A glutamate held by the binder's CDR1 loop marks the site on the target, an MmcQ/YjbR family DNA-binding protein from Actinomycetes. The binder is a 120-residue nanobody, and both chains are numbered sequentially. All structures and outcomes here are computed predictions, unverified by measurement.

Target sequence: MATVADVRWLGSSLERSYEVFVRGRLKFRVGSIVYVAFSLDETEMGFGFPKEERAALVASAPDRFHMPRESEMRFNWVESSLAALDPIEACEFVVDAWRLCVPKKVAAAYDLTHPDGPGPDRPETGPETGGER

Starting nanobody: EVQLVESGGGVVQPGGSLRLSCAASGFTLRFYAMYWYRQAAGIERELIAKIRSSGSTHYVDSVKGRFTISRDNSENTMYLQMNSLRAEDTGLYYCAKRDHATGSSSARIWGQGTLVTVSS

Predicted starting complex, target first:
């Protein structure tokens, strides 16, 4: 099962990415775009995911994924219990969400140095502060 | 329902070429990482190539420079161009998609496979 600790390092290490807290909730951003957000109790992770595909994802594993709130249905967004994800899977979702909000060449540069995808490895450096949504 | 259907396999001489196709239905291919695996007789399936949603590709050393993975998003189809084929490339070729129904990051949804035979 995954925890916030398994993915938090990505929020400050992916290019153009930074973490912020908004009303106590941890979020990862690129510019003004929130691509990952955690619940206040850190048990749930919302992340960027194509809205055209999210109904199929939820239907394939409704014990692992769920639709966002009504007010969020217009965004490319889906939610999961962190306990329902393995740590590698959670990292892959975070990186995929990040790919949706950066230029293709930025995402391609990351892919060149990570042929096997992200690991649970965490860098030492903390994030900078940023904007809000 | 997610389905993957491979085609394009056949018998070819060493040094020859083949293009395999993987027609996808039940999902939009461009949003997912997609994979090609092969299985020779008596050996486990091995990953040989992948293409990410970004379009970036990765190949194992044994096929690098000879095989090219690509996709046509308007046809919802992935391809594997295989050039300079060798006898050791003989096997059953599968396309695959990540299976999110389980918590395993290695879980795949598979096609039926298409047979490639390289013999003189």
């Amino acid at each position: 099962m995954a925890t916030v600790a398994d993915v938090r390092w990505l929020g400050s290490s992916l290019e153009r990415s930074y973490e912020v807290f908004v009303r106590g909730r941890l979020k990862f951003r690129v510019g003004s775009i929130v691509y990952v957000a955690f619940s206040l109790d850190e048990t749930e992770m919302g992340f960027g995911f194509p809205k055209e595909e999210r109904a199929a994802l939820v239907a394939s594993a409704p014990d692992r994924f769920h639709m966002p709130r009504e007010s969020e249905m217009r965004f490319n967004w889906v939610e999961s219990s962190l306990a329902a994800l393995d740590p590698i899977e959670a990292c892959e979702f975070v990186v995929d969400a990040w790919r949706l909000c950066v230029p293709k060449k930025v995402a391609a540069a990351y892919d060149l140095t990570h042929p096997d995808g992200p690991g649970p490895d965490r860098p030492e450096t903390g994030p900078e502060t940023g904007g809000e949504r | 329902e997610v389905q993957l259907v491979e085609s394009g396999g056949g018998v070819v001489q060493p040094g020859g070429s083949l293009r395999l196709s993987c027609a996808a239905s039940g999902f939009t291919l461009r949003f997912y990482a997609m994979y090609w695996y092969r299985q020779a007789a008596g050996i486990e399936r091995e990953l040989i190539a992948k293409i990410r949603s970004s379009g970036s590709t990765h190949y194992v050393d044994s096929v690098k420079g000879r095989f090219t993975i690509s996709r046509d998003n308007s046809e919802n189809t992935m391809y594997l161009q295989m050039n300079s084929l060798r006898a050791e490339d003989t096997g059953l070729y599968y396309c695959a998609k990540r299976d999110h129904a389980t918590g395993s990051s290695s879980a795949r949804i598979w096609g039926q496979g298409t047979l490639v035979t390289v013999s003189s």

That glutamate, Glu53, accepts hydrogen bonds from binder Thr28 and Tyr32 and lies against binder Phe31. CDR2 meets target Asp111 and Pro115. In CDR3, Arg98 forms salt bridges with target Glu89 and Glu92, while the backbones of His100 and Thr102 hydrogen-bond to target Arg64.

H58N on the binder leaves predicted binding flat relative to the starting design. Histidine at this CDR2 position rests against target Pro115, and the smaller asparagine does the same. The contact apparently does not need a ring, and the starting design is retained.

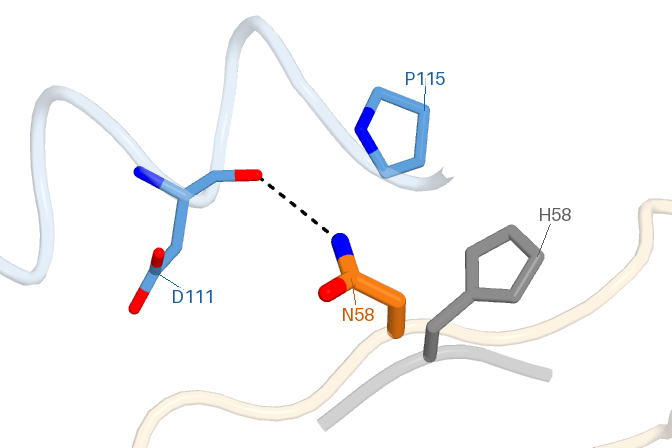
H58N beside target Asp111 and Pro115, with the old side chain in gray, the new one in orange and target residues in blue. Dashes in these pictures mark polar contacts in a single prediction; the description keeps to bonds found in a majority of the models.

The G103P variant's engagement with the target likely intensifies. Glycine in CDR3 only grazes target Arg64, Asp86 and Glu89, whereas proline lays its ring against Arg64. Proline also restricts the backbone, which may steady the loop enough to outweigh a lost hydrogen bond between the backbone of binder Ser105 and target Asp86. The swap is carried forward.

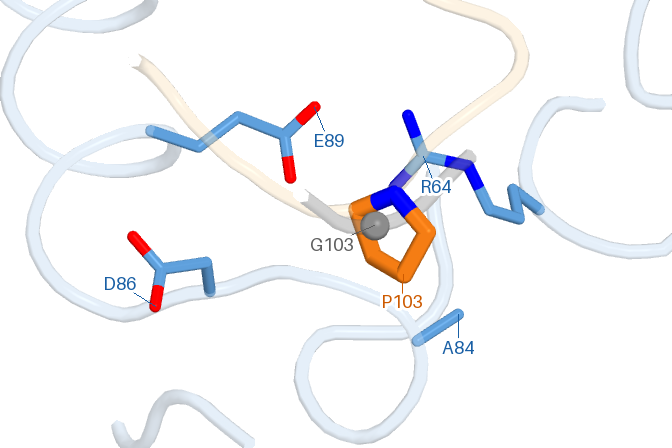
G103P with target Arg64, Ala84, Asp86 and Glu89.

P103E rates as a predicted loss for binding the target. The packing against target Arg64 disappears, and glutamate merely brushes that residue, Ala84, Leu85, Asp86 and Glu89, forming no salt bridge. A flexible acid probably suits this partly acidic patch less well than a compact ring, and Pro103 stays in the binder.

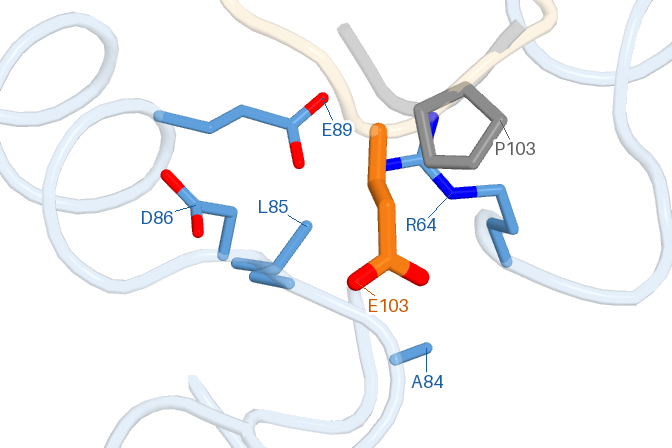
P103E with target Arg64, Ala84, Leu85, Asp86 and Glu89.

With H58W installed, the nanobody is expected to bind about as well as the best design so far. Tryptophan lies against target Pro115, as histidine does, and its larger ring finds no new partner. Together with the asparagine variant, this suggests that size matters little here. The binder keeps His58.

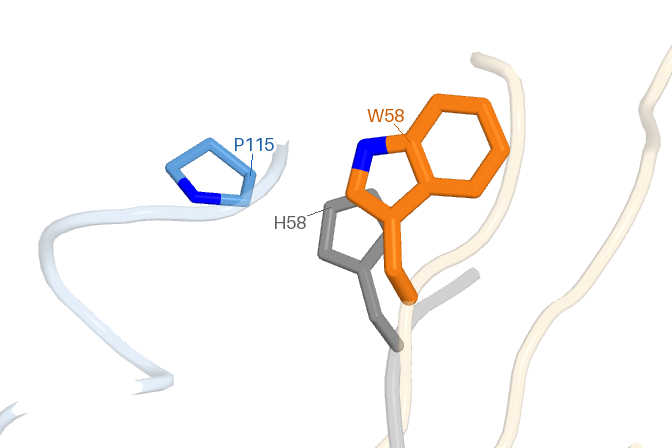
H58W next to target Pro115.

The modelled effect of S105T, judged against the best design so far, is an improvement. Serine in CDR3 contacts target Ile88, while threonine extends along the same helix to Glu89 and Glu92. Binder Pro103 also gains contact with target Asp86. The added methyl group plausibly fills space against the helix without sacrificing a hydroxyl, and Thr105 joins Pro103 in the binder.

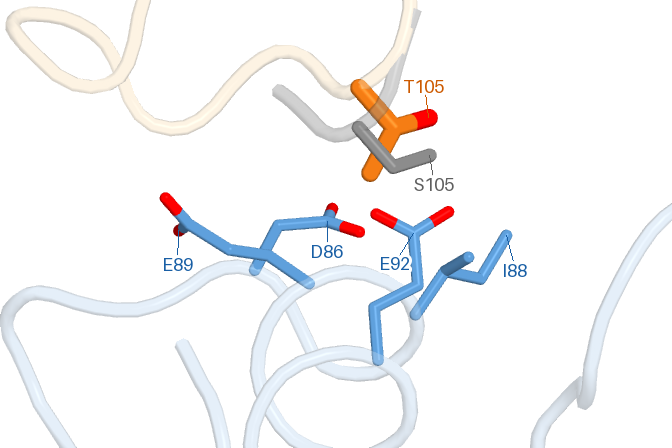
S105T with target Asp86, Ile88, Glu89 and Glu92.

R52F on the binder sends predicted binding sharply up. Arginine in CDR2 looks well connected, with a salt bridge to target Asp111 and hydrogen bonds to the backbone of His114 and Pro115, but it sits near the like charge of target Arg99. Phenylalanine gives up those polar bonds while still lying against Asp111 and Pro115. Relief of repulsion, with a nonpolar face against the proline, may explain the gain. Nearby, binder Ser54 and Ser56 settle onto target Ala108, although Ser56 loses its packing against target Asp111, as does binder Pro103 against target Asp86. The swap is carried forward.

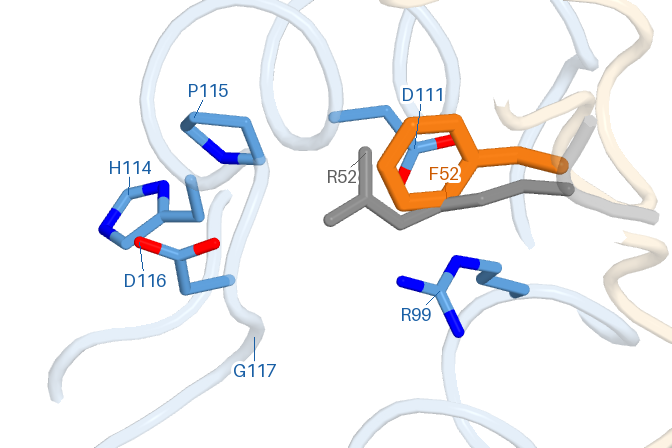
R52F with target Arg99, Asp111, His114 and Pro115.

The F31M variant's engagement with the target likely fades. In the best design so far, this CDR1 phenylalanine spans target Pro50, Glu52 and Glu53, but methionine reaches only Pro50. The hydrogen bond from binder Ser56 to target Asp111 is also lost. A flexible hydrophobic chain seems a poor substitute for a broad ring, so the binder keeps Phe31.

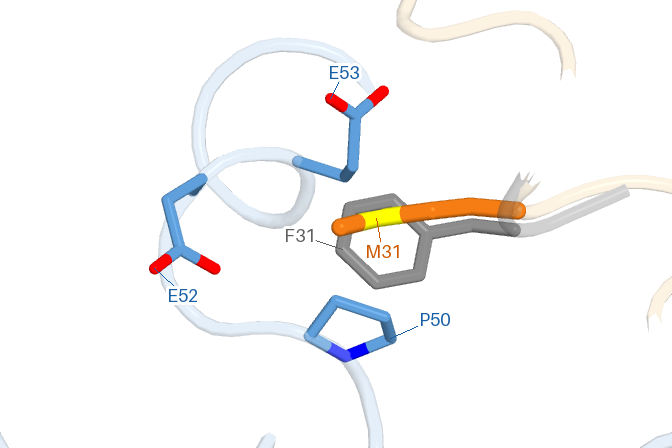
F31M with target Pro50, Glu52 and Glu53.

F52Y counts as a setback for predicted binding. Tyrosine still rests on target Asp111 but trades packing against Pro115 for a hydrogen bond to its backbone, and binder Lys50 loses its own bond to that backbone. The added hydroxyl may simply displace an existing donor while shifting the ring off the proline. Binder Phe52 is retained.

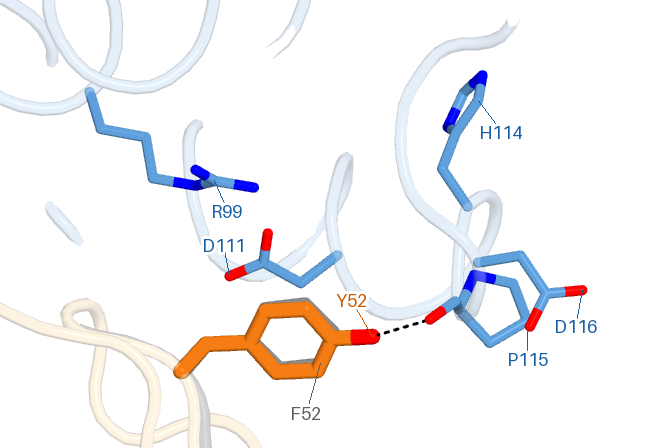
F52Y with target Arg99, Asp111, His114 and Pro115.

With S56V installed, the nanobody is predicted to be an equivalent binder. Serine in CDR2 touches target Ala108 and hydrogen-bonds to Asp111. Valine cannot make that bond but fits against Ala108, Asp111 and Leu112. Wider nonpolar contact appears to balance the missing hydroxyl, and the serine stays.

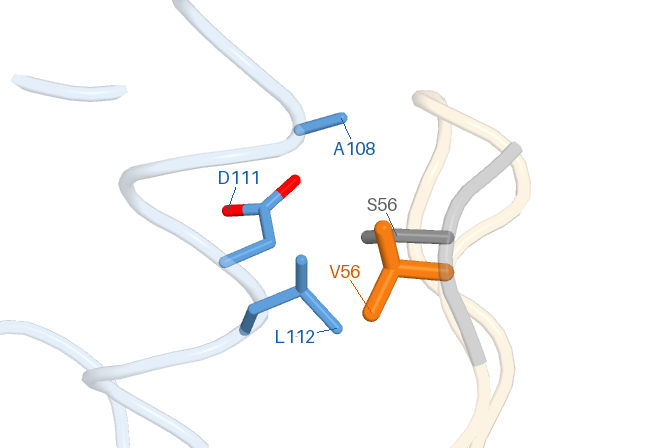
S56V with target Ala108, Asp111 and Leu112.

The computed effect of F52V on binding is a large reduction. The nanobody adopts a different pose, in which valine meets target Arg99 instead of Asp111 and Pro115. Removing the positive charge at this position therefore seems insufficient on its own, since a short, branched side chain probably cannot cover the surface that phenylalanine does. The swap is not kept.

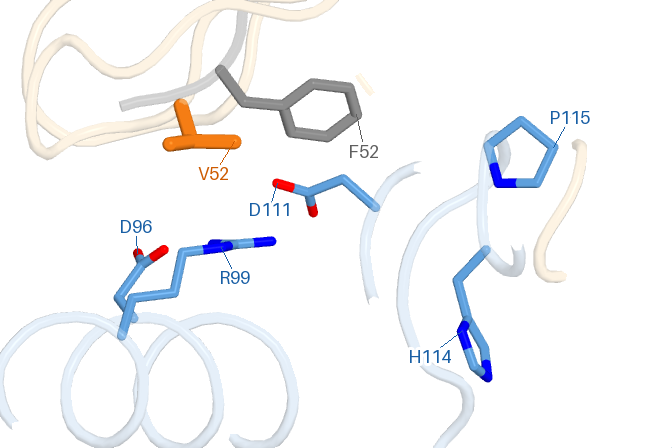
F52V with target Asp96, Arg99, Asp111 and Pro115.

T105P on the binder leaves modelled binding level with the best design so far. Threonine contacts target Ile88, Glu89 and Glu92, whereas proline contacts Asp86 and Ile88. The isoleucine is common to every residue tried here, and the exchange of surrounding contacts appears roughly even. The binder retains Thr105.

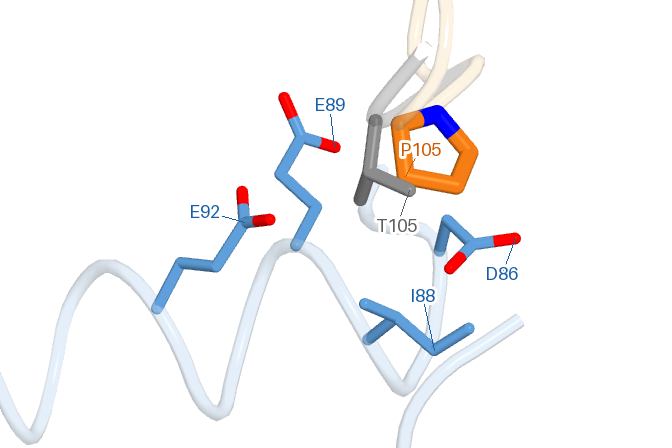
T105P with target Asp86, Ile88, Glu89 and Glu92.

The H100T variant's engagement with the target likely remains steady. Threonine in CDR3 loses histidine's contact with target Phe93 but preserves the one with Leu57 and the backbone hydrogen bond to Arg64. These shared interactions may be the ones that matter, and the histidine stays in place.

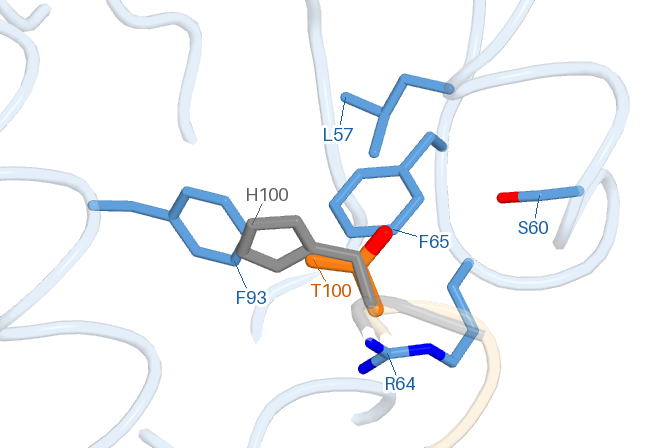
H100T with target Leu57, Arg64, Phe65 and Phe93.

S54L registers as a loss in predicted binding. Serine in CDR2 sits close against target Ala107 and Ala108 and hydrogen-bonds to Asp111. With leucine the nanobody docks differently, placing the new side chain against target Pro50 and Leu100. The original spot probably lacks room for leucine, which also has no hydroxyl to offer. Binder Ser54 is kept.

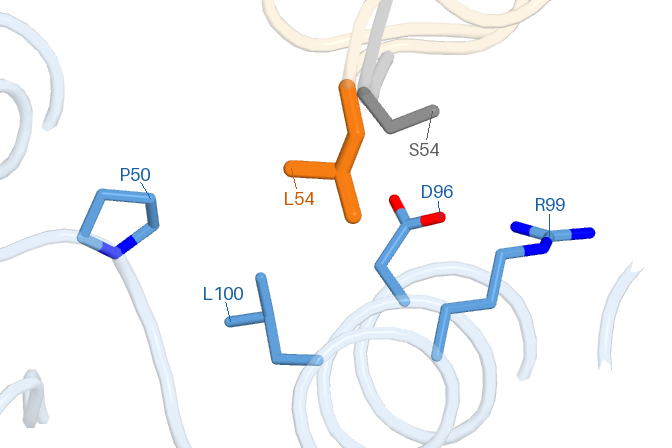
S54L with target Pro50, Asp96, Arg99 and Leu100, the old binder laid onto the new pose.

With K50R installed, the nanobody is expected to be an inferior binder. Arginine in CDR2 preserves lysine's hydrogen bond to the backbone of target Pro115 and adds a salt bridge to Asp116. The contacts do not explain the decline, and the binder keeps Lys50.

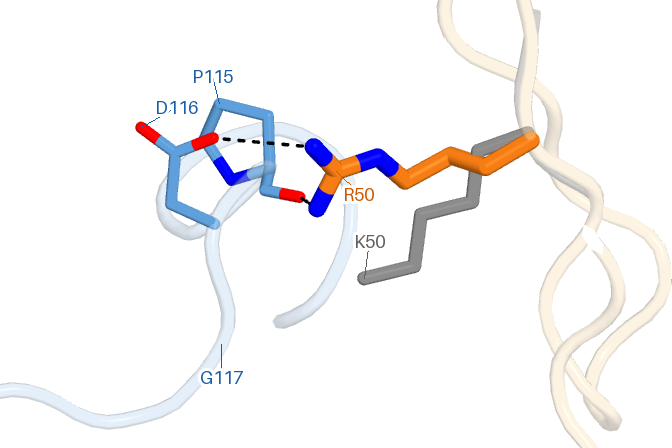
K50R with target Pro115, Asp116 and Gly117.

The predicted effect of A101D, judged against the best design so far, is a steep reduction. Alanine in CDR3 only skims target Ser60, Ala61 and Arg64, yet aspartate changes the pose and finds no lasting partner. The flanking binder residues bond to Arg64 through their backbones, so a larger, charged group between them may disturb a close fit. The alanine stays.

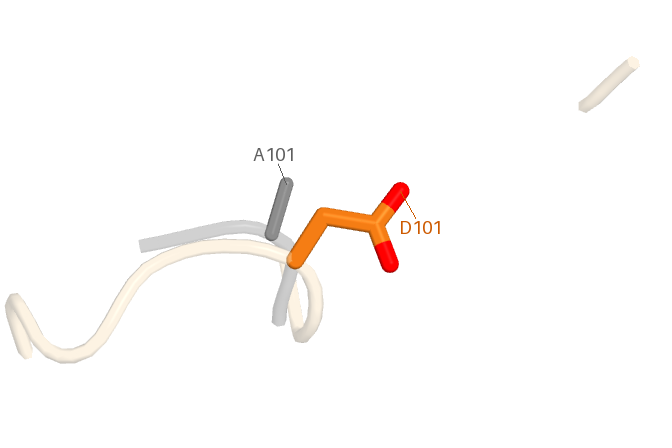
A101D with the old binder laid onto the new pose and no target residue near enough to draw.

S54F on the binder takes computed binding far down. Serine's contacts with target Ala107, Ala108 and Asp111 vanish as the nanobody shifts, and phenylalanine lands against target Pro50, Asp96 and Leu100. This rigid ring fares worse than leucine, consistent with a tight space that suits a small polar residue. Serine is again retained.

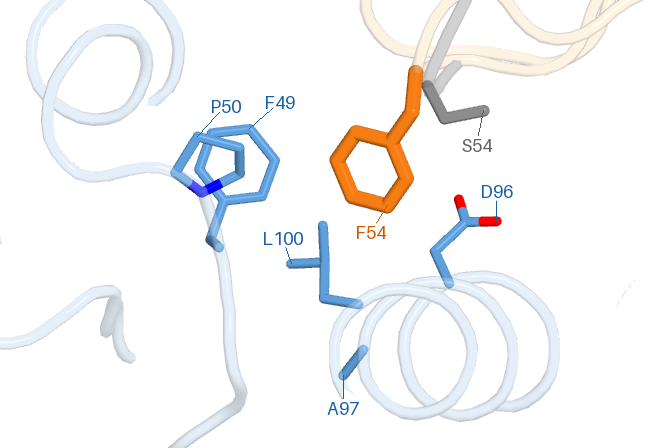
S54F with target Phe49, Pro50, Asp96 and Leu100, the old binder laid onto the new pose.

The F31K variant's engagement with the target likely fades severely. Phenylalanine covers target Pro50, Glu52 and Glu53, but with lysine the nanobody cannot be placed reliably, so no new contacts can be assigned. Although the glutamates might seem to invite a positive charge, this result and the methionine variant both suggest a preference for an aromatic face. The swap is not kept.

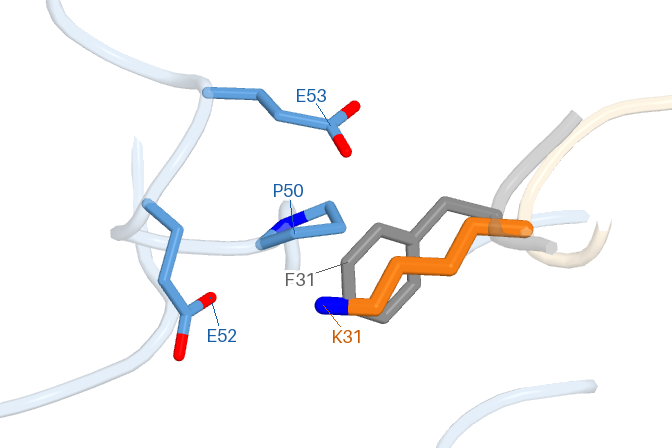
F31K with target Pro50, Glu52 and Glu53.

The best design overall is G103P+S105T+R52F. It is predicted to bind far better than the starting nanobody, and its interface is modelled with confidence.

Final nanobody: EVQLVESGGGVVQPGGSLRLSCAASGFTLRFYAMYWYRQAAGIERELIAKIFSSGSTHYVDSVKGRFTISRDNSENTMYLQMNSLRAEDTGLYYCAKRDHATPSTSARIWGQGTLVTVSS

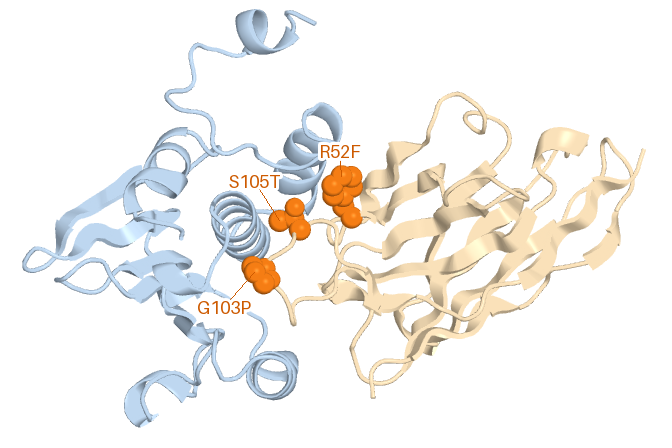
The whole final complex, with the target in pale blue, the binder in pale orange and side chains that differ from the start as orange spheres.

The predictions favor a binder with phenylalanine against target prolines: Phe31 over target Pro50 and the nearby glutamates, and Phe52 over target Asp111 and Pro115. They also favor small residues at binder positions 54 and 101, with Ser54 bonding to target Asp111, along with Pro103 against target Arg64 and threonine or proline at binder position 105 against target Ile88. Binder Lys50 is preferred to arginine beside the target backbone. The polar links from binder Thr28 and Tyr32 to target Glu53, binder Arg98 to target Glu89 and Glu92, and binder Thr102 to target Arg64 persist in the final model, although no variant tests them. Binder positions 56, 58 and 100 tolerate the swaps tried.

On the binder, the predictions disfavor methionine and especially lysine at position 31, arginine, tyrosine or valine at 52, bulky hydrophobic residues at 54, and acids at 101 or 103. Although this site is rich in charged residues, well-fitted packing improves modelled binding more reliably than an extra salt bridge does.